Scientist: The target is the DUF4878 domain-containing protein from Candidatus Adlerbacteria, possibly just one domain of it.

Target sequence: MNDSLPEGERKLIFKRWEFWIGVLVLIIGTIFTRNYLEWVGDQAVVRMQNILAREEWQRMEAESGNLEAAYRADAYGGATPEETLRLFVEALEKEDFVLASKYFVVEKQEENLKELKLGSNQFFINAYHNGRLVPPSGVGSSGIYEIEVFPQNENTAFGVRLTKNPFTNKWKILEL

Starting binder: SMYLGMYVRYAARLYLRVRAGGKLTEGEKKLMKEMRDYVLKHPDDPELMEIFFAFYNYLAFASA

Predicted structure:
């Protein structure tokens, strides 16, 4: 009975077995890929946090010594973080990129002006107008305030970070 | 790079939410592709680009 099976049917049986081995390899490969990407992503969170910490220390060092005259001279900014953000977006909409750049902390204005002129501003403008702004629930110990900008119909926000110029009492954008 | 930093932080928030069991909306998937296209056109910070694509590659895999 079994010896009478055509050669093609025996090859089909082997192809079915090889098919299931292939399925197993794909499952194992998918699990490995998921675990690898999770590991890489978790490391990227730590790397991002380290970059943010370095930038904070550099800003604190600059405020303590080398940029005081520039900070004292910088009259741009709103009386509240929300006003500063509004003024920034209004300047972007007018394509007044020089003015828009003035709403950043002094040390970032020159570099950010170059990026504002390169013209990917519409994404942030749309998020601001069509989304929802959530002010900070309290005053952070570091003097940094984060306004959450939720794009329309989304549950994930951009965190706009602002700080007060200690010499003018105007709010400045630290990071978008 | 101002916008690259903003995109990295946004991608990180998406990553953490999806890592915790959330799902991307269709709008969020579209936003991620737009951010990817921006990052590829402006390769001026390799470290931030690596961090962005670490988040992006996971999010693309999870949404496939």
């Amino acid at each position: 009975m079994n010896d009478s099976l055509p050669e093609g049917e025996r090859k089909l049986i082997f192809k079915r077995w090889e098919f299931w081995i292939g399925v197993l390899v794909l499952i194992i490969g998918t699990i490995f890929t998921r675990n690898y990407l999770e590991w890489v992503g978790d490391q990227a969170v730590v790397r991002m946090q380290n970059i943010l910490a370095r930038e904070e220390w550099q800003r604190m060092e600059a405020e303590s010594g080398n940029l005081e005259a520039a900070y004292r001279a910088d009259a741009y900014g709103g009386a509240t973080p929300e006003e500063t953000l509004r003024l920034f977006v209004e300047a972007l909409e007018k394509e007044d990129f020089v003015l828009a750049s003035k709403y950043f902390v002094v040390e970032k204005q020159e570099e950010n002006l170059k990026e504002l002129k390169l013209g990917s501003n519409q994404f942030f403008i749309n998020a601001y107008h069509n989304g929802r702004l959530v002010p900070p629930s309290g005053v952070g110990s570091s003097g940094i305030y984060e306004i959450e900008v939720f794009p329309q119909n989304e549950n994930t926000a951009f965190g706009v970070r602002l700080t007060k110029n200690p010499f003018t009492n105007k709010w400045k954008i630290l990071e978008l | 790079s101002m916008y690259l930093g903003m995109y990295v932080r946004y991608a990180a928030r998406l990553y953490l939410r999806v890592r915790a069991g959330g799902k991307l909306t269709e709008g969020e998937k579209k936003l991620m592709k737009e951010m990817r296209d921006y990052v590829l056109k402006h390769p001026d910070d390799p470290e931030l680009m690596e961090i962005f694509f670490a988040f992006y590659n996971y999010l693309a895999f999870a949404s496939a």

Colleague: All the structures and binding effects here are computed rather than measured, so they may be mistaken.

Scientist: The first candidate has Tyr10Phe and Leu14Tyr in the binder's first helix. Do they help or hurt?

Colleague: They're predicted to hurt. Tyr10 lies against the target's Thr156, Ala157 and Phe158, and Leu14 against Thr156. With the substitutions the binder shifts: Phe10 meets the target's Ser64 and Glu68, and Tyr14 hydrogen-bonds to Glu68. The binder's Met2 also loses several contacts. The new site apparently doesn't repay those losses, and the starting design remains the baseline.

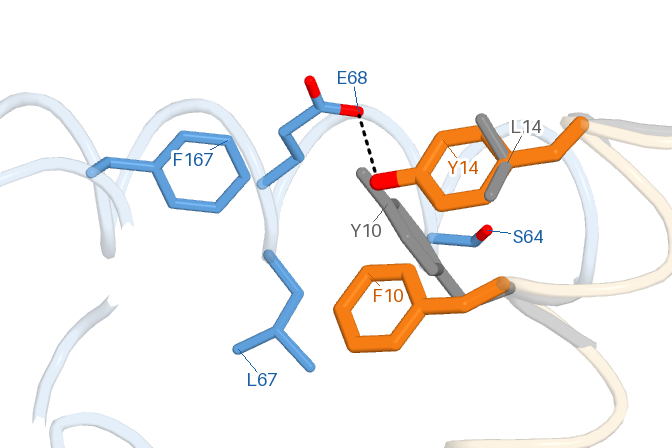
Tyr10Phe and Leu14Tyr, with the old binder laid onto the new pose, old side chains in gray, new ones in orange, and target Ser64, Leu67, Glu68 and Phe167 in blue. These views use one predicted model apiece and draw its polar contacts as dashes; only those that persist from model to model count as bonds in the text.

Scientist: What's the effect of Tyr3Arg with Arg13Phe, in the same helix?

Colleague: Negative, as modelled. Tyr3 hydrogen-bonds to the target's Glu115 and Asn121, while Arg13 forms a salt bridge with its Glu146. Neither replacement finds a lasting partner, and the binder moves again. Phenylalanine can't pair with a carboxylate, but I can't divide the blame between the two substitutions.

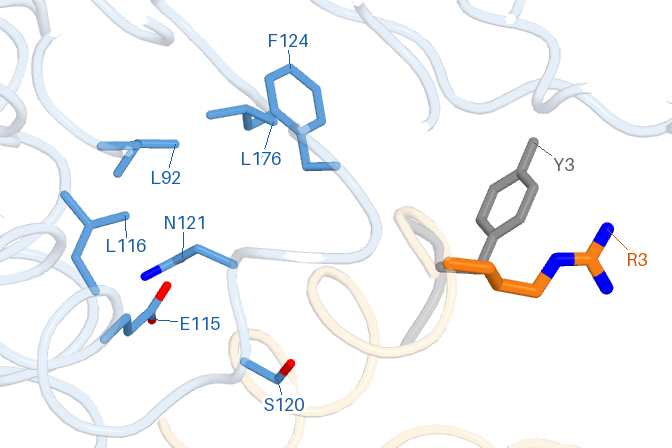
Tyr3Arg, shown with target residues including Glu115, Asn121 and Leu176.

Scientist: With Glu47Phe and Tyr58Lys in the third helix, is binding tightened or loosened?

Colleague: Greatly loosened, by the look of the prediction. The binder's Glu47 has a salt bridge to the target's Arg54, and Tyr58 rests on the target's Leu37 and Glu38. The candidate has no reliable placement on the target, so there are no new contacts to explain the drop.

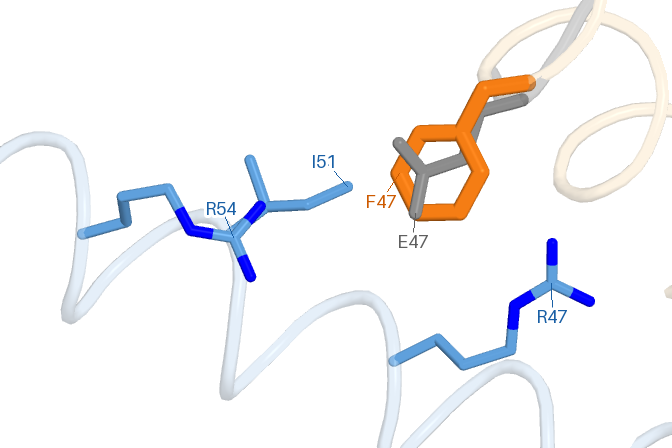
Glu47Phe, shown with target Arg47, Ile51 and Arg54.

Scientist: Say whether Leu31Met, in the second helix, raises binding.

Colleague: It does in the prediction, and it becomes the baseline. Leu31 sits against the target's Phe123, whereas Met31 only grazes Phe158. Nearby, the binder's Tyr3 picks up Phe123 while Tyr7 lets go of it. A flexible methionine may accommodate these aromatic rings better, though its own contacts hardly explain the gain.

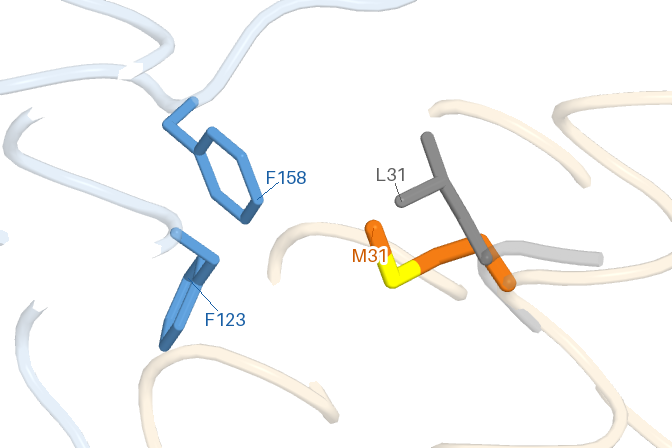
Leu31Met, shown with target Phe123 and Phe158.

Scientist: Should Gly27Glu, also in the second helix, bind worse than that baseline?

Colleague: Yes, it's expected to bind far worse. Gly27 just brushes the target's Glu154. The glutamate presses against Asn153, and at the binder's N-terminus Met2 and Tyr3 lose their backbone hydrogen bonds to the target's Glu115. I infer that a long side chain beside this target loop disturbs how the whole binder sits.

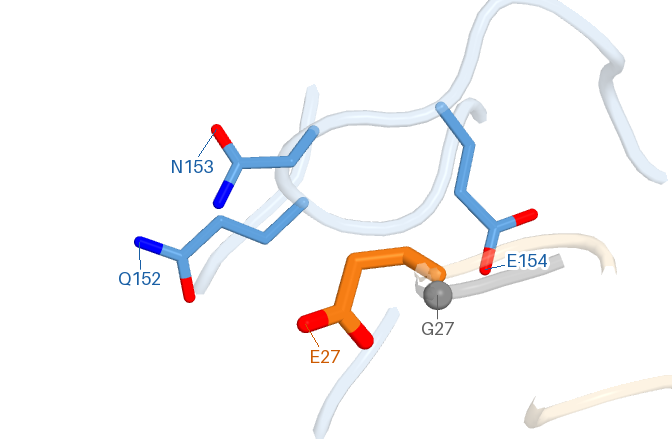
Gly27Glu, shown with target Gln152, Asn153 and Glu154.

Scientist: Does Gly5Arg, in the first helix, help or hurt?

Colleague: It helps, according to the model. Gly5 has no regular partner, but Arg5 reaches the target's Glu55 and Glu175 and forms salt bridges with both. A long, positive side chain seems well suited to this unused acidic spot. The binder's Met31 now also settles against the target's Phe123 and Phe158. Arg5 joins Met31 in the baseline.

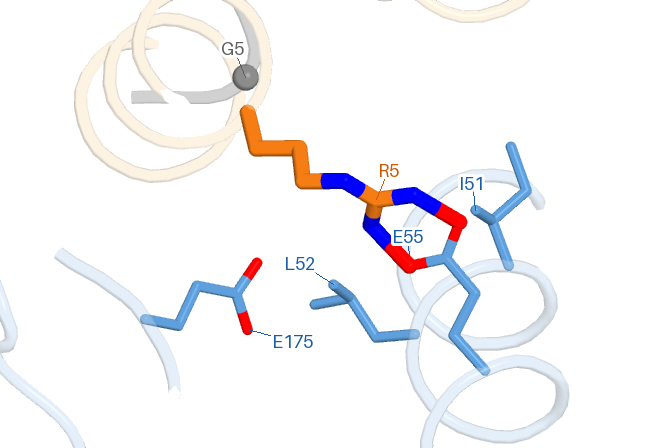
Gly5Arg, shown with target Ile51, Leu52, Glu55 and Glu175.

Scientist: What's the effect of Gly27Glu now that Arg5 is present?

Colleague: Negative in the prediction, though less severely than before. Where glycine skims the target's Glu154, Glu27 lies against it. The binder's Tyr10 gains a hydrogen bond to Glu154, but Thr25 loses one. Crowding again seems plausible, perhaps aggravated by putting two acids together.

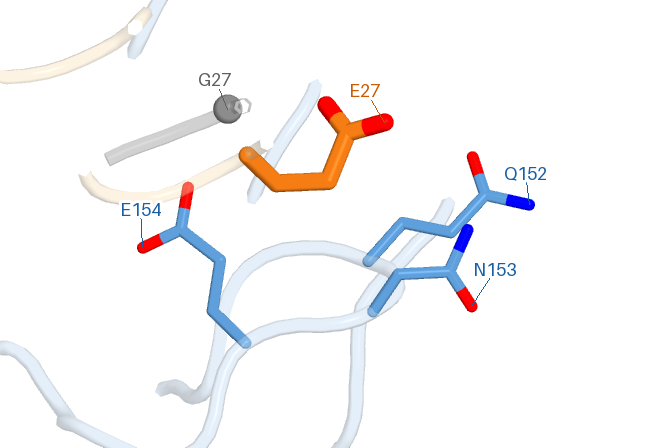
Gly27Glu in the Arg5 binder, shown with target Gln152, Asn153 and Glu154.

Scientist: Does Arg9Leu, one helical turn beyond Arg5, tighten or loosen binding?

Colleague: The model has it loosening a great deal. Arg9 forms a salt bridge with the target's Glu146 and hydrogen-bonds to the backbone of Gly159 and Leu176, despite the like charge of Arg161 nearby. Leucine offers only hydrophobic contact with the target's Met48 and Leu52. Losing that polar network is the likely cost.

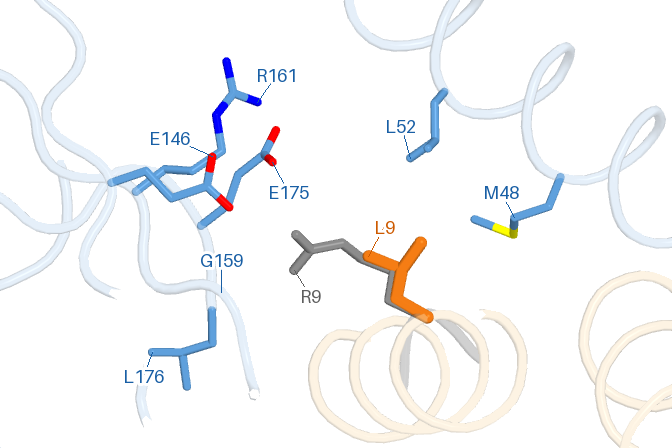
Arg9Leu, shown with target residues including Met48, Leu52, Glu146, Gly159 and Leu176.

Scientist: Tell me whether Tyr58Pro raises binding.

Colleague: It doesn't; it sharply lowers predicted binding. Tyr58 covers the target's Leu37 and Glu38, while Pro58 keeps no consistent contact. Even the binder's distant Met2 and Tyr3 lose interactions. Proline lacks the backbone NH that a helix needs, so it may distort the third helix as well as vacating that surface.

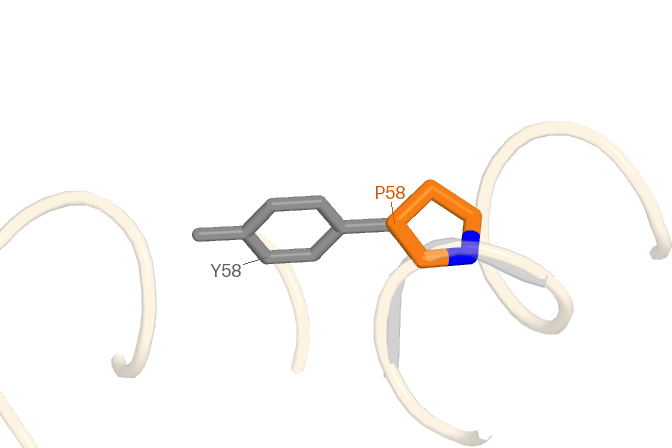
Tyr58Pro, with the old binder laid onto the new pose and no target residue near enough to draw.

Scientist: Should the Glu47Lys candidate bind worse than the baseline?

Colleague: No, it's expected to bind about the same. In this baseline the binder's Glu47 leans on the target's Ile51, and lysine makes only glancing contact there. Since reversing the charge matters so little, the starting design's salt bridge from this position probably isn't essential. The baseline keeps Glu47.

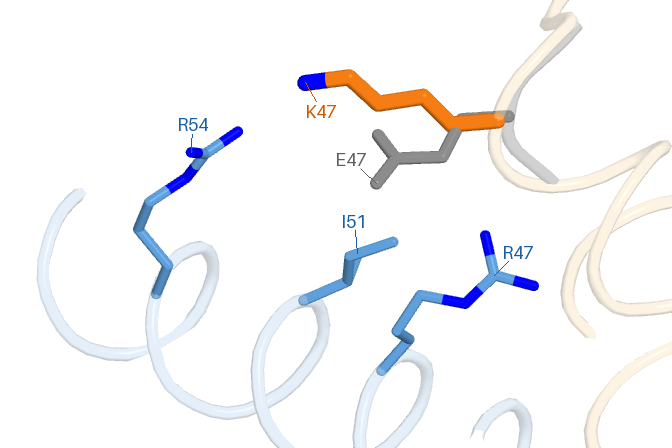
Glu47Lys, shown with target Arg47, Ile51 and Arg54.

Scientist: What about Asp44Ser, in the loop before the third helix, with Leu48Glu in that helix? Help or hurt?

Colleague: They're predicted to help, and both enter the baseline. Asp44 sits near the target's Glu115, so neutral serine, which makes no lasting contact, may relieve repulsion. Yet Glu48 gives up leucine's contact with the target's Ile51 and approaches another acid, Glu55. Meanwhile the binder's Arg5 gains packing against the target's Leu52 and Glu175. Neither substitution appears alone, so the credit belongs to the pair.

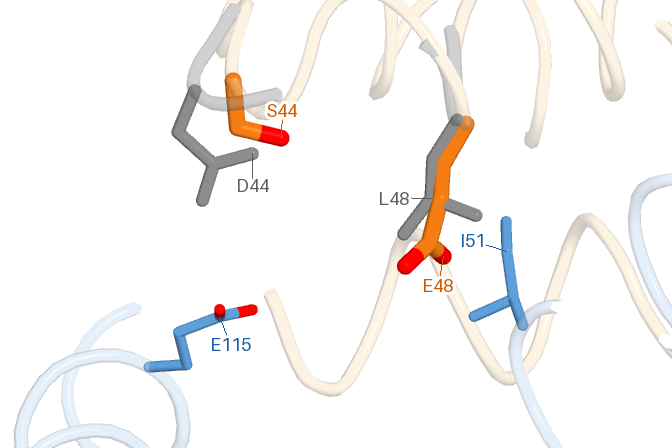
Leu48Glu and Asp44Ser, shown with target Ile51 and Glu115.

Scientist: How does Tyr58Arg affect binding?

Colleague: Neutral, as computed. Arginine retains tyrosine's contact with the target's Leu37 and Glu38 and adds a salt bridge to Glu38, but it also comes close to the target's positive Arg34. Attraction and repulsion may cancel. Tyr58 stays, although an aromatic ring doesn't seem necessary here.

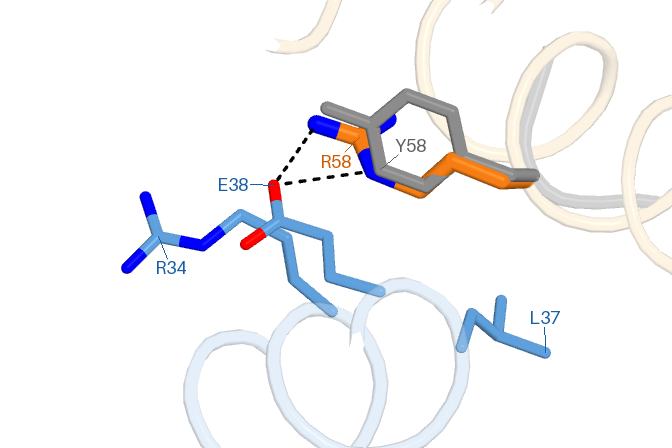
Tyr58Arg, shown with target Arg34, Leu37 and Glu38.

Scientist: With Arg9Tyr and Tyr15Arg in the first helix, is binding tightened or loosened?

Colleague: Loosened, going by the model. Tyr9 hydrogen-bonds to the target's Arg161 and Glu175, but lacks arginine's salt bridges to Glu146 and Glu175 and its bonds to the target backbone. Arg15 gains a salt bridge with the target's Asp42 while giving up tyrosine's contact with Val45. The loss fits the Arg9Leu result, though either substitution could contribute.

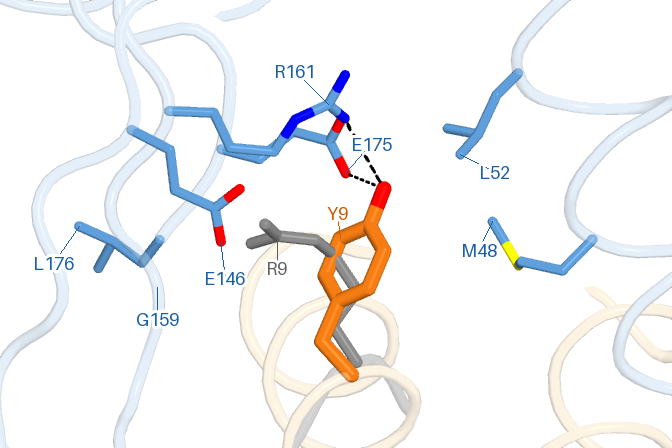
Arg9Tyr, shown with target residues including Glu146, Arg161 and Glu175.

Scientist: Say whether Ile51Met with Ala54Gly, both in the binder's third helix, raises binding.

Colleague: It doesn't; predicted binding is flat. Methionine keeps isoleucine's contacts with the target's Ala44, Arg47 and Met48, and also reaches the target's own Ile51. Gly54 only skims the target's Val40, where alanine's methyl group rests. A little more packing at one position may offset a little less at the other. Neither is carried forward.

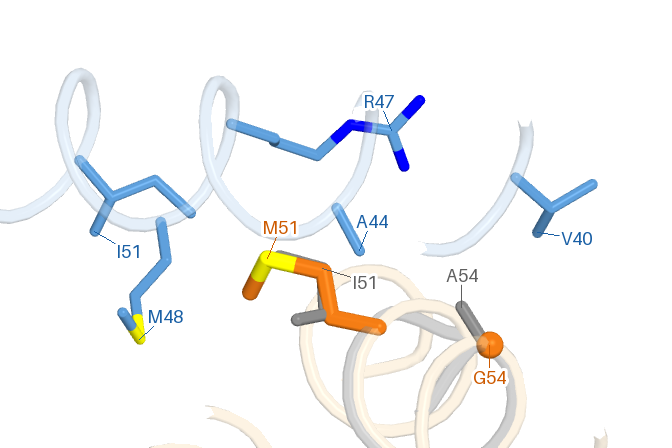
Ile51Met and Ala54Gly, shown with target Val40, Ala44, Arg47, Met48 and Ile51.

Scientist: Would a candidate with Tyr3Lys and Arg5Tyr bind worse than the baseline?

Colleague: Yes, worse in the prediction. Lys3 preserves hydrogen bonds to the target's Glu115 and Asn121 and adds one to Gly119, but loses the ring's packing on Glu115 and Ser120. Tyr5 lies against the target's Ile51 and Glu175, without arginine's two salt bridges. Given the Gly5Arg result, I suspect that missing charge, but Lys3 may share the cost.

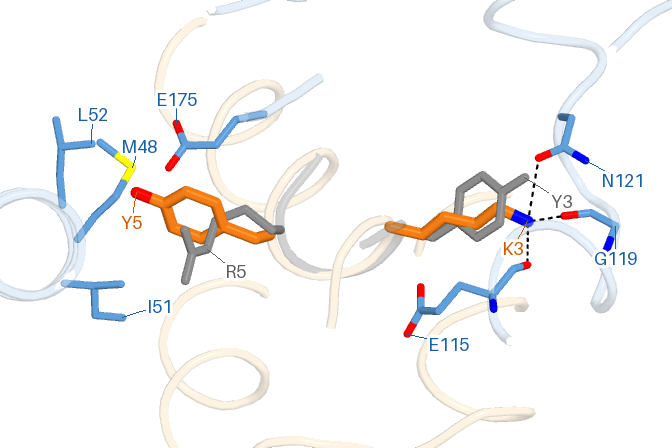
Tyr3Lys and Arg5Tyr, shown with target residues including Ile51, Glu115, Gly119, Asn121 and Glu175.

Scientist: Does Glu47Gln help or hurt?

Colleague: Neither, by the prediction. The binder's Glu47 now pairs with the target's Arg47. Glutamine drops that salt bridge but still touches the target's Ile51. As with lysine, the charge here seems to count for little, and the baseline is unchanged.

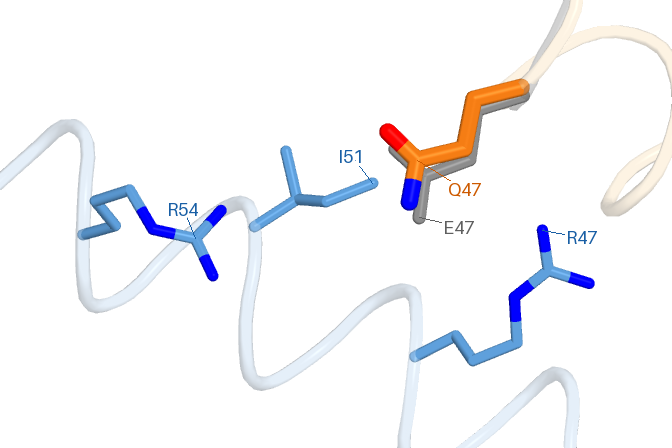
Glu47Gln, shown with target Arg47, Ile51 and Arg54.

Scientist: What's the effect of Tyr10Gln together with Gly27Arg?

Colleague: Strongly negative, as modelled. Tyr10 spans the target's Thr156, Ala157 and Phe158, whereas glutamine packs only against Phe158, with a hydrogen bond to Ala157's backbone. Arg27 turns glycine's faint contact with the target's Glu154 into a salt bridge, yet that doesn't rescue the candidate. Lost ring packing, bulk at position 27, or both could be responsible.

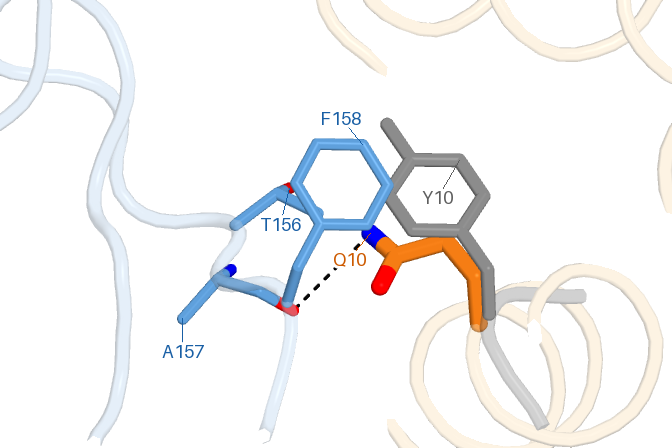
Tyr10Gln, shown with target Thr156, Ala157 and Phe158.

Scientist: Does Tyr58Trp tighten or loosen binding?

Colleague: Seemingly neither, in the model. Tryptophan covers the same target residues as tyrosine, Leu37 and Glu38, so the larger ring appears to add nothing. Tyr58 stays.

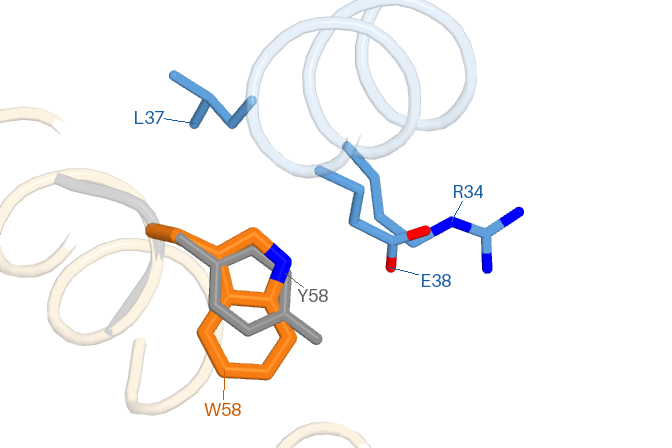
Tyr58Trp, shown with target Arg34, Leu37 and Glu38.

Scientist: Which design is best overall?

Colleague: The one carrying Gly5Arg, Leu31Met, Asp44Ser and Leu48Glu. It's predicted to bind far better than the starting design, and its interface is modelled with confidence.

Final binder: SMYLRMYVRYAARLYLRVRAGGKLTEGEKKMMKEMRDYVLKHPSDPEEMEIFFAFYNYLAFASA

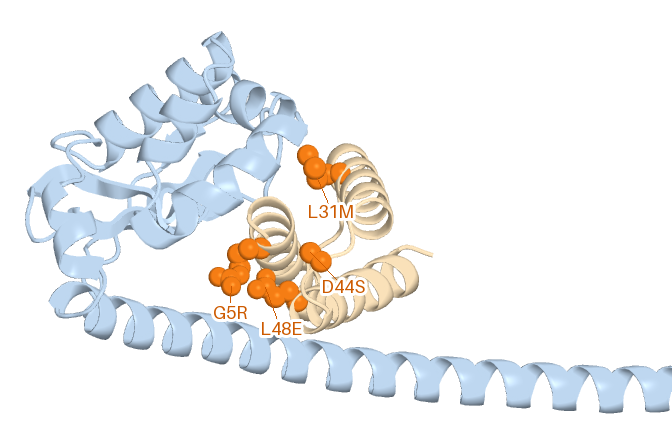
The whole final complex, with the target in pale blue, the binder in pale orange and the side chains that differ from the start as orange spheres.

Scientist: So what does this target want from a binder?

Colleague: The predictions favor a first helix that presents arginines to the target's acids: Arg5 to Glu55 and Glu175, and Arg9 to Glu146, Glu175 and the neighboring backbone. Arg13 and Arg19 add salt bridges, though neither is varied alone.

They also favor hydrophobic cover for the target's Phe123 and Phe158, supplied by the binder's Met6, Tyr7, Tyr10 and Met31, with Met2 and Tyr3 holding the region around the target's Glu115. Along the target's long helix, the binder's Tyr15, Ile51, Phe55 and Phe61 provide packing. Position 58 accepts tyrosine, tryptophan or arginine, position 47 tolerates different charges, and Ser44 and Glu48 are favored as a pair.

The predictions argue against long side chains in place of the binder's Gly27, proline at position 58 and uncharged replacements for Arg9. Every candidate replacing Tyr3 or Tyr10 also fares worse, always alongside another substitution, so those rings are safest kept.